# Computed interface changes in an antibody Fv against an anti-sigma factor antagonist

The target is an anti-sigma factor antagonist from Solirubrobacterales bacterium, possibly one domain of the full protein. The binder is an antibody Fv, with heavy chain HC and light chain LC, each numbered sequentially from its first residue. All structures here are computed models, and binding outcomes are judged from those models, not measured.

Target sequence: MQCAATPLRIETVERGGSLVLVVEGELDIATSPALDEALVRARATNAPRIVVQLDGVSFIDSTGLHVLIKHTGATVGHARIHLTKGSPQTQRLFELSGAFDYLPFVVD

Starting design: VH: QVQLVQSGAEMKKPGSSVKVSCKASGGEEENFVWDWVRQAPGQGLEWMGGINSLIETTKYAEKFQGRLTITADRATNTAYMELSSLRFEDTAIYYCARKEFVSEGFKIDIYWGQGTLVTVSS VL: DIVMTQSPLSLPVTPGEPASISCRSNQSALNSFGLHSINWYLQRPGQSPQVLIYFADELDPGVPDRFSGSGSGTDFTLKISRVEAEDVGVYYCMQSLFMRYTFGPGTKVDIK

Predicted starting complex, target first:
Amino acid sequence: MQCAATPLRIETVERGGSLVLVVEGELDIATSPALDEALVRARATNAPRIVVQLDGVSFIDSTGLHVLIKHTGATVGHARIHLTKGSPQTQRLFELSGAFDYLPFVVD
Amino acid sequence: QVQLVQSGAEMKKPGSSVKVSCKASGGEEENFVWDWVRQAPGQGLEWMGGINSLIETTKYAEKFQGRLTITADRATNTAYMELSSLRFEDTAIYYCARKEFVSEGFKIDIYWGQGTLVTVSS
Amino acid sequence: DIVMTQSPLSLPVTPGEPASISCRSNQSALNSFGLHSINWYLQRPGQSPQVLIYFADELDPGVPDRFSGSGSGTDFTLKISRVEAEDVGVYYCMQSLFMRYTFGPGTKVDIK
Repeated sequence: MQCAATPLRIETVERGGSLVLVVEGELDIATSPALDEALVRARATNAPRIVVQLDGVSFIDSTGLHVLIKHTGATVGHARIHLTKGSPQTQRLFELSGAFDYLPFVVD
Repeated sequence: QVQLVQSGAEMKKPGSSVKVSCKASGGEEENFVWDWVRQAPGQGLEWMGGINSLIETTKYAEKFQGRLTITADRATNTAYMELSSLRFEDTAIYYCARKEFVSEGFKIDIYWGQGTLVTVSS
Repeated sequence: DIVMTQSPLSLPVTPGEPASISCRSNQSALNSFGLHSINWYLQRPGQSPQVLIYFADELDPGVPDRFSGSGSGTDFTLKISRVEAEDVGVYYCMQSLFMRYTFGPGTKVDIK
């Protein structure tokens, strides 16, 4: 039996009053709609804080980055959605693309 | 492969304006980052400003604030800079640069135009 | 205002020998990810600039490994282990923190 590997997995869990989206795999044109839908669902909840955990993301292109910006970038100061920093490669992409200063990262 | 082609050389008088175009052949049409850099004769590189479609932001170096406008047209994949109230010291080669997200992810390539000479003289 | 300096401003070289260029910023180039937002560019005569190094020490693909970068905080160095004739041109460091870019004055590398 040959199954296509699922390149993206999203689990939604509650942790300490936060709704956490645990994202693993690749974020590209084929997979980013799933993250978009998960974020729409998460925003529809009453959770006071939503965290997108990017530590398990192994690939992200401009399409994946656009979904993250769409759900976080227009929100002023009161945004419920925060991101983890992700892998070192993801951090370099955020810096090189100019998105770093715009994206709402969790505070350590 | 992305190639950037800039508009041709311009001769301008002090007090006038110049608009330089930079057209990308290839590359992403939706998510782009353009920067403009100039180089006066015999001088170093000077960043002027840039436009970032990902975060819908345009930024200008402080010395150009108020007389520089940077825009982009997605339909033609072209960036523009317009510099007004030209002075003799604005004589320079003006370069566009464009950051491109590559298909492998986590990588951004930077492409440069060929440069546009703008000469400001009376 | 961020100010970048380079030393030396002119560097005559003999092919086959090493070369070293210093770059200093009046402010830390470290971002909150712990990355140094310092890039190195080479502009050969009559050409557009080309990037050599990102983040102080990461070579752009295709750049020969005789080039290397190092440094932290405010002090950065570009080294060429064995200079070749094709390495002539002007070398610029650039700080890119917060999408505001500042070039150093450049170091002209020339064959003596």

The starting design sits on two target helices, S62 to I69 and Q89 to Y102, and on nearby loops. In HC CDR3, F101, F106 and I108 cover a nonpolar patch around target L65, L93 and L96, while K99 hydrogen-bonds to the backbone of target L96. In HC CDR2, L54 and I55 pack on target I69 and Y102. LC CDR1 places F33 against target F94, F100 and F105. LC L35, F55 and E58 surround target R92, and E58 forms a salt bridge with it.

Each design below is compared with the best one so far, called the parent. A design that ranks higher becomes the next parent.

## 1. HC K99R with LC S37L

The HC K99R/LC S37L mutant is predicted to bind the target more avidly than the parent, and both mutations are carried forward. In HC CDR3, R99 keeps the hydrogen bond that K99 makes to the backbone of target L96. In LC CDR1, S37 hydrogen-bonds to target E95, whereas L37 packs against it. HC L54 also gains contact with target L65. The larger nonpolar surface of leucine may help, but the two mutations are not separated.

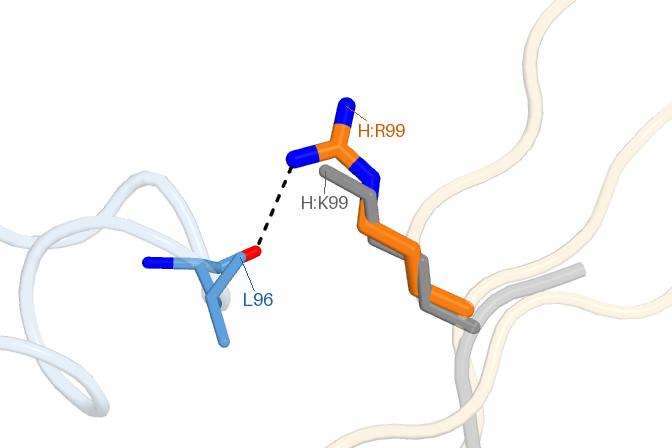
HC K99R beside target L96, with the old side chain in gray, the new one in orange and the target in blue. Here and below, any dashes link polar atoms that lie close in one sampled model; only those that persist from model to model count as bonds in the text.

## 2. HC N31H with LC S32F

Under HC N31H and LC S32F, the predicted affinity of this binder moves upward, and both mutations join the parent. In HC CDR1, N31 only approaches target H66, while H31 packs on S62 and H66. In LC CDR1, S32 lies near target K85 and F100 without firm contact; F32 packs on both and on F105. HC E29 gains a hydrogen bond to target S62. A plausible reason is that two small polar side chains give way to larger rings that cover more of the target.

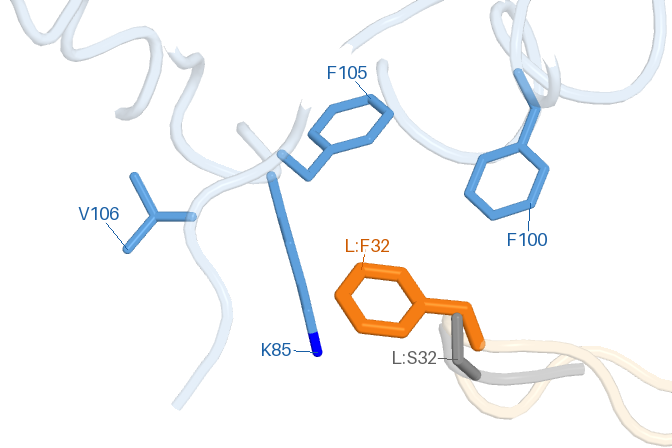
LC S32F near target K85, F100, F105 and V106.

## 3. HC V102L

Entry type: variant. Change: HC V102L. Predicted verdict: stabilizing for binding, so the mutation is carried forward. Residue 102 lies in HC CDR3 and makes no steady target contact as either valine or leucine. Around it, HC F106 gains a backbone-to-backbone hydrogen bond with target I60, while HC F101 gives up packing on target D61. The effect may be indirect, through the loop, but these contacts do not settle the cause.

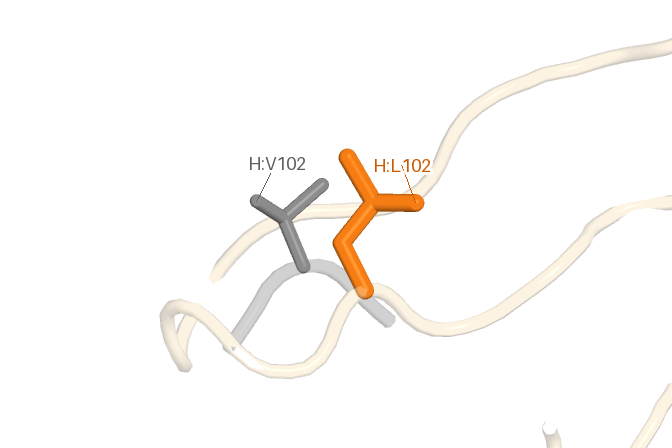
HC V102L, with no target residue close enough to be drawn.

## 4. HC I55F with LC L35W

The HC I55F/LC L35W mutant is predicted to bind the target far less avidly than the parent, which stays in place. In HC CDR2, I55 packs on target I69 and Y102, and F55 adds A99. In LC CDR1, L35 packs on target R92, and W35 reaches P88, Q91 and E95 as well. HC K59 even gains a salt bridge with target D101. Yet LC F33 loses packing on E95, LC Y54 on L96 and LC E58 on R92. The bulkier rings may crowd their neighbors, though the pair does not show which mutation matters more.

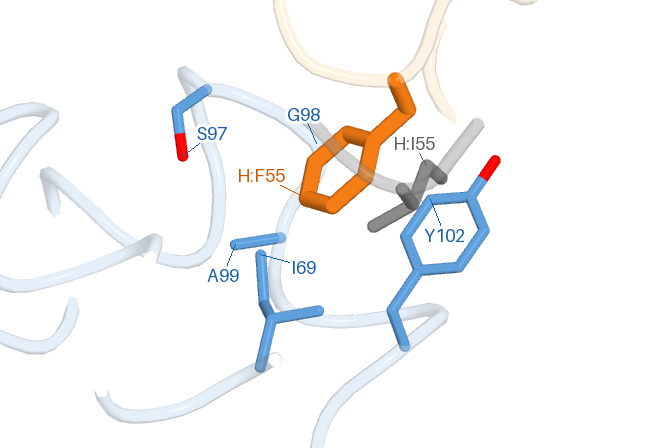
HC I55F near target I69, S97, G98, A99 and Y102.

## 5. HC I55F with LC F33P

Under HC I55F and LC F33P, the predicted affinity of this binder moves sharply downward, and the parent is kept. In the parent, HC I55 packs on target I69 and Y102, while LC F33 in CDR1 touches K85, Q91, F94, E95, F100 and F105. The model does not place the mutant reliably, so its new contacts cannot be read. Proline lacks the aromatic ring that makes F33 such a broad contact, which may contribute; the share due to I55F is unknown.

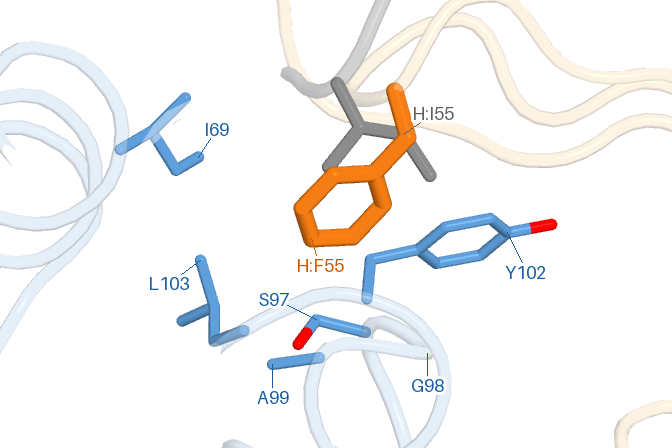
HC I55F near target I69, S97, G98, A99, Y102 and L103.

## 6. LC F33P with LC L35W

Entry type: variant. Change: LC F33P and LC L35W. Predicted verdict: strongly destabilizing for binding, so neither mutation is kept. Both residues lie in LC CDR1. The parent's F33 spans target residues from K85 to F105, and its L35 packs on R92. Again the mutant has no dependable placement on the target, which leaves no new contacts to compare. Losing the F33 ring is a likely factor, but L35W changes at the same time.

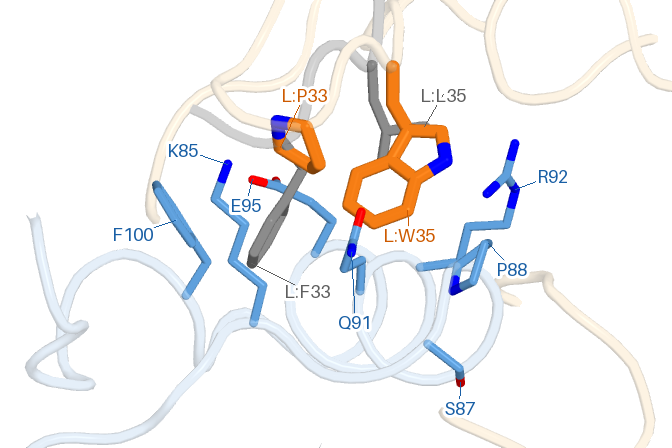
LC F33P and L35W, laid onto the parent's pose, near target K85, S87, P88, Q91, R92, E95 and F100.

## 7. LC Y54P

The LC Y54P mutant is predicted to bind the target less avidly than the parent, which is retained. Y54 is a framework residue beside LC CDR2, and its side chain packs on target L96. P54 makes no steady contact with the target. This design carries a single mutation, so the predicted loss belongs to it. The simplest reading is that the smaller proline cannot replace the tyrosine's cover over L96.

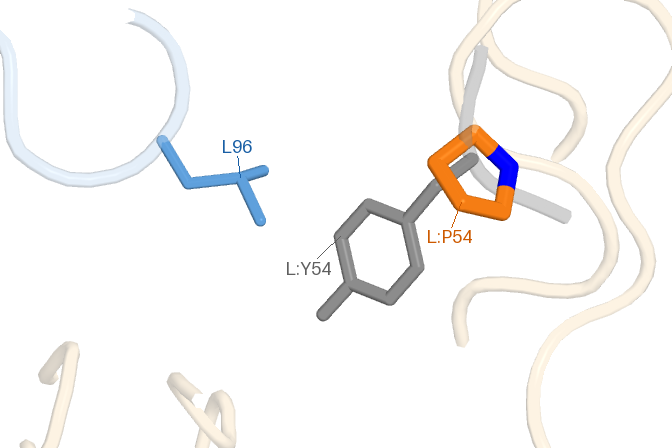
LC Y54P near target L96.

## 8. HC I55W with HC E104F

Under HC I55W and HC E104F, the predicted affinity of this binder moves far downward, and the parent is unchanged. I55, in HC CDR2, packs on target I69 and Y102. E104, in HC CDR3, comes near target F59 without a firm contact. The mutant's position on the target is too uncertain to interpret. Tryptophan is much larger than isoleucine and may not fit at position 55, but E104F could equally be responsible.

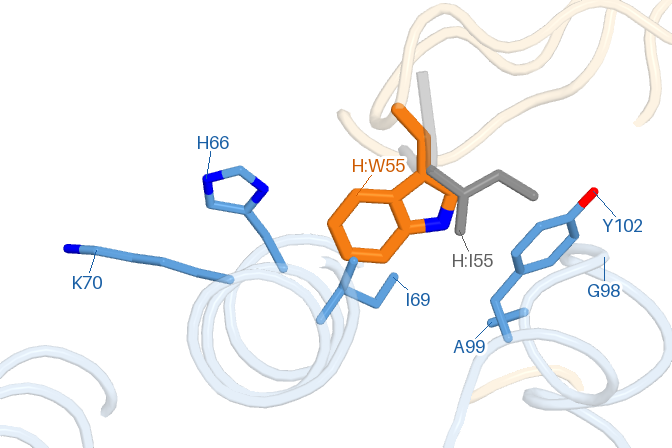
HC I55W, laid onto the parent's pose, near target H66, I69, K70, G98, A99 and Y102.

## 9. LC E58Q

Entry type: variant. Change: LC E58Q. Predicted verdict: destabilizing for binding, so glutamate stays in the parent. E58, in LC CDR2, packs on target R92 and forms a salt bridge with it. Q58 keeps a hydrogen bond to R92 but has no negative charge to pair with the arginine. That lost charge pairing probably explains much of the result, as this is the only mutation. HC I55 also loses its packing on target I69.

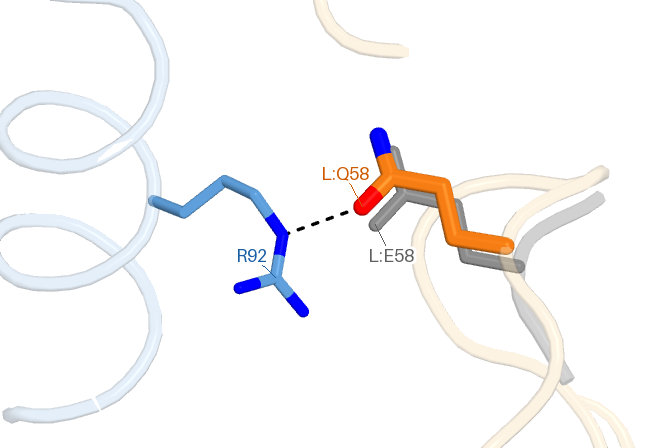
LC E58Q near target R92.

## 10. HC T57I with HC S103K

The HC T57I/HC S103K mutant is predicted to bind the target less avidly than the parent, and neither mutation is kept. In HC CDR2, T57 merely comes near target Y102, while I57 packs on it. In HC CDR3, S103 lies near target F59; K103 packs there and forms a salt bridge with target E26. HC I55 also gains packing on target A99. Every listed change is a gain, so the contacts do not explain the poorer prediction.

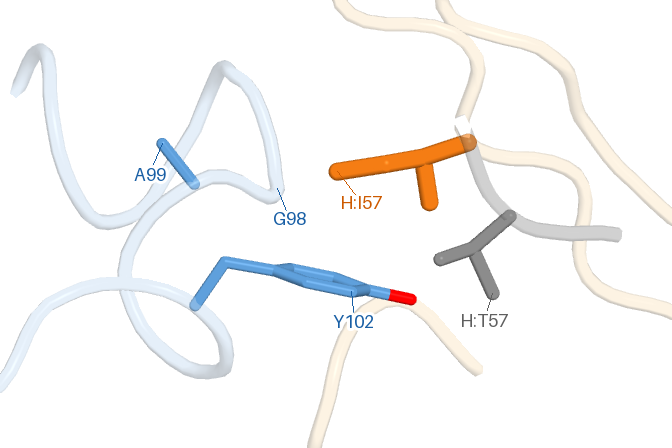
HC T57I near target G98, A99 and Y102.

## 11. LC L37N with LC F55Q

Under LC L37N and LC F55Q, the predicted affinity of this binder moves strongly downward, and the parent remains. L37, in LC CDR1, packs on target E95. F55, in LC CDR2, packs on R92, E95 and L96. The model gives no trustworthy arrangement for the mutant, so the replacements' contacts are unknown. Both mutations exchange nonpolar side chains for polar amides, which may weaken packing here, but their effects cannot be separated.

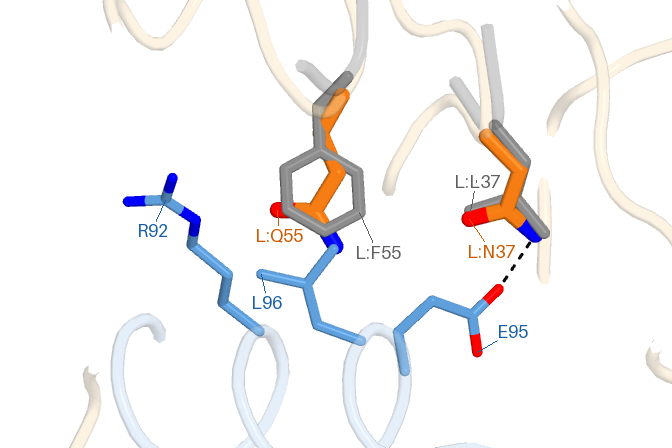
LC F55Q and L37N near target R92, E95 and L96.

## 12. HC F106H with LC L35D

Entry type: variant. Change: HC F106H and LC L35D. Predicted verdict: strongly destabilizing for binding, and the parent stands. In HC CDR3, F106 packs on target S58, F59, I60, Q89 and T90 and shares a backbone hydrogen bond with I60. H106 retains only Q89. In LC CDR1, D35 replaces leucine's packing on target R92 with a salt bridge. Contacts also disappear between HC H31 and H66, HC F101 and S62, and HC I108 and L93. Histidine's smaller, more polar ring may suit this surface poorly, and the new salt bridge does not rescue the pair.

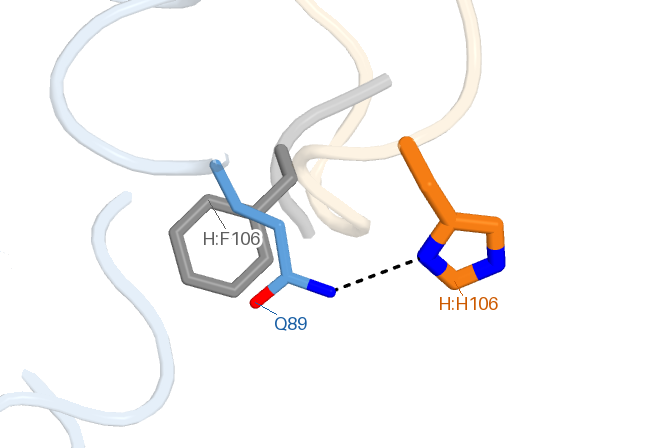
HC F106H near target Q89, with the parent binder laid onto the new pose.

## 13. HC H31G with LC F32I

The HC H31G/LC F32I mutant is predicted to bind the target less avidly than the parent, so H31 and F32 remain. In HC CDR1, H31 packs on target S62 and H66, whereas G31 has no steady contact. In LC CDR1, F32 packs on K85, F100 and F105, while I32 keeps only F100. HC F32 gains target S97 and LC N31 gains F100, but LC F33 loses E95. The reduced side-chain surface at both positions is a reasonable explanation for the pair.

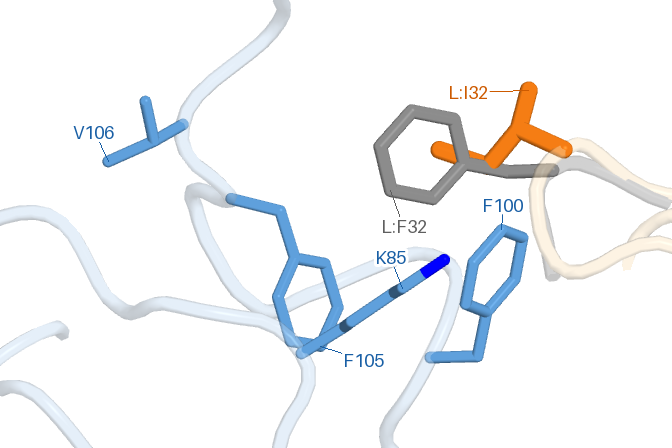
LC F32I near target K85, F100, F105 and V106.

## 14. HC G105S with LC F98Y

Under HC G105S and LC F98Y, the predicted affinity of this binder moves downward, and neither mutation is adopted. In HC CDR3, G105 lies near target F59, I60 and D61; S105 stays near F59 alone. In LC CDR3, residue 98 remains close to target D101 without firm contact. HC T57 gains a hydrogen bond to target Y102. However, HC F106 loses its backbone hydrogen bond with I60, HC I55 loses I69 and LC F33 loses E95. Adding a side chain at G105 may disturb the loop, but the paired mutations leave this open.

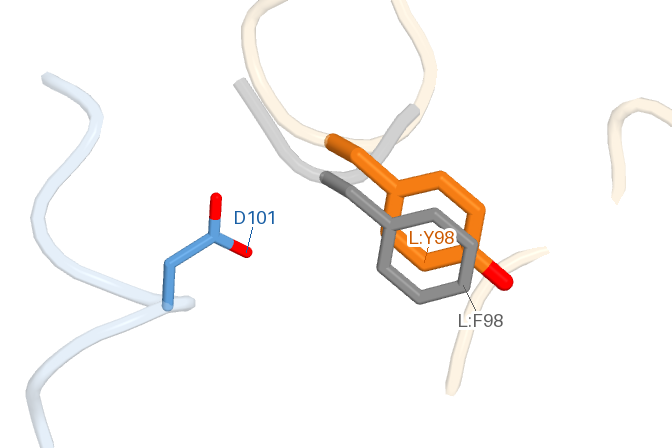
LC F98Y near target D101.

## The final design

The best design overall is the one from section 3. It carries HC N31H, K99R and V102L with LC S32F and S37L. It is predicted to bind far better than the starting design, with moderate confidence in the modelled interface.

Final design: VH: QVQLVQSGAEMKKPGSSVKVSCKASGGEEEHFVWDWVRQAPGQGLEWMGGINSLIETTKYAEKFQGRLTITADRATNTAYMELSSLRFEDTAIYYCARREFLSEGFKIDIYWGQGTLVTVSS VL: DIVMTQSPLSLPVTPGEPASISCRSNQSALNFFGLHLINWYLQRPGQSPQVLIYFADELDPGVPDRFSGSGSGTDFTLKISRVEAEDVGVYYCMQSLFMRYTFGPGTKVDIK

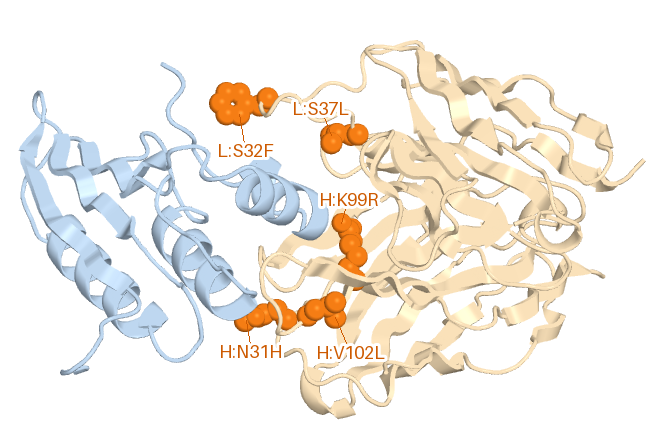
The whole final complex, with the target in pale blue, the binder in pale orange and the side chains that differ from the start as orange spheres.

## What this target wants from a binder

The predictions favor an aromatic and aliphatic core ringed by a few well-placed polar contacts. In HC CDR3, F101, F106 and I108 cover the patch around target L65, L93 and L96. Phenylalanine looks preferable to histidine at 106, although that comparison includes a second mutation. In HC CDR2, isoleucine is favored at 55: designs with phenylalanine or tryptophan there all fare far worse, but always alongside another change.

On the light chain, the predictions favor aromatic residues at 32 and 33, facing target F100 and F105, and leucine at 35 and 37. The evidence at these positions comes from paired mutations, as it does for F55. Support is clearer for Y54 over target L96 and for a negative charge at 58 opposite target R92, because each was changed alone.

Basic residue 99 and N52 of the heavy chain hydrogen-bond to the target backbone and seem worth keeping, though neither contact was removed as a test. HC V102L, tested alone, shows that a residue without direct contact can still improve the prediction.

The main things to avoid are proline at LC 33 or 54, loss of charge at LC 58, and bulky rings at HC 55. Extra contacts alone are a poor guide: T57I with S103K adds several and is still predicted to bind less well.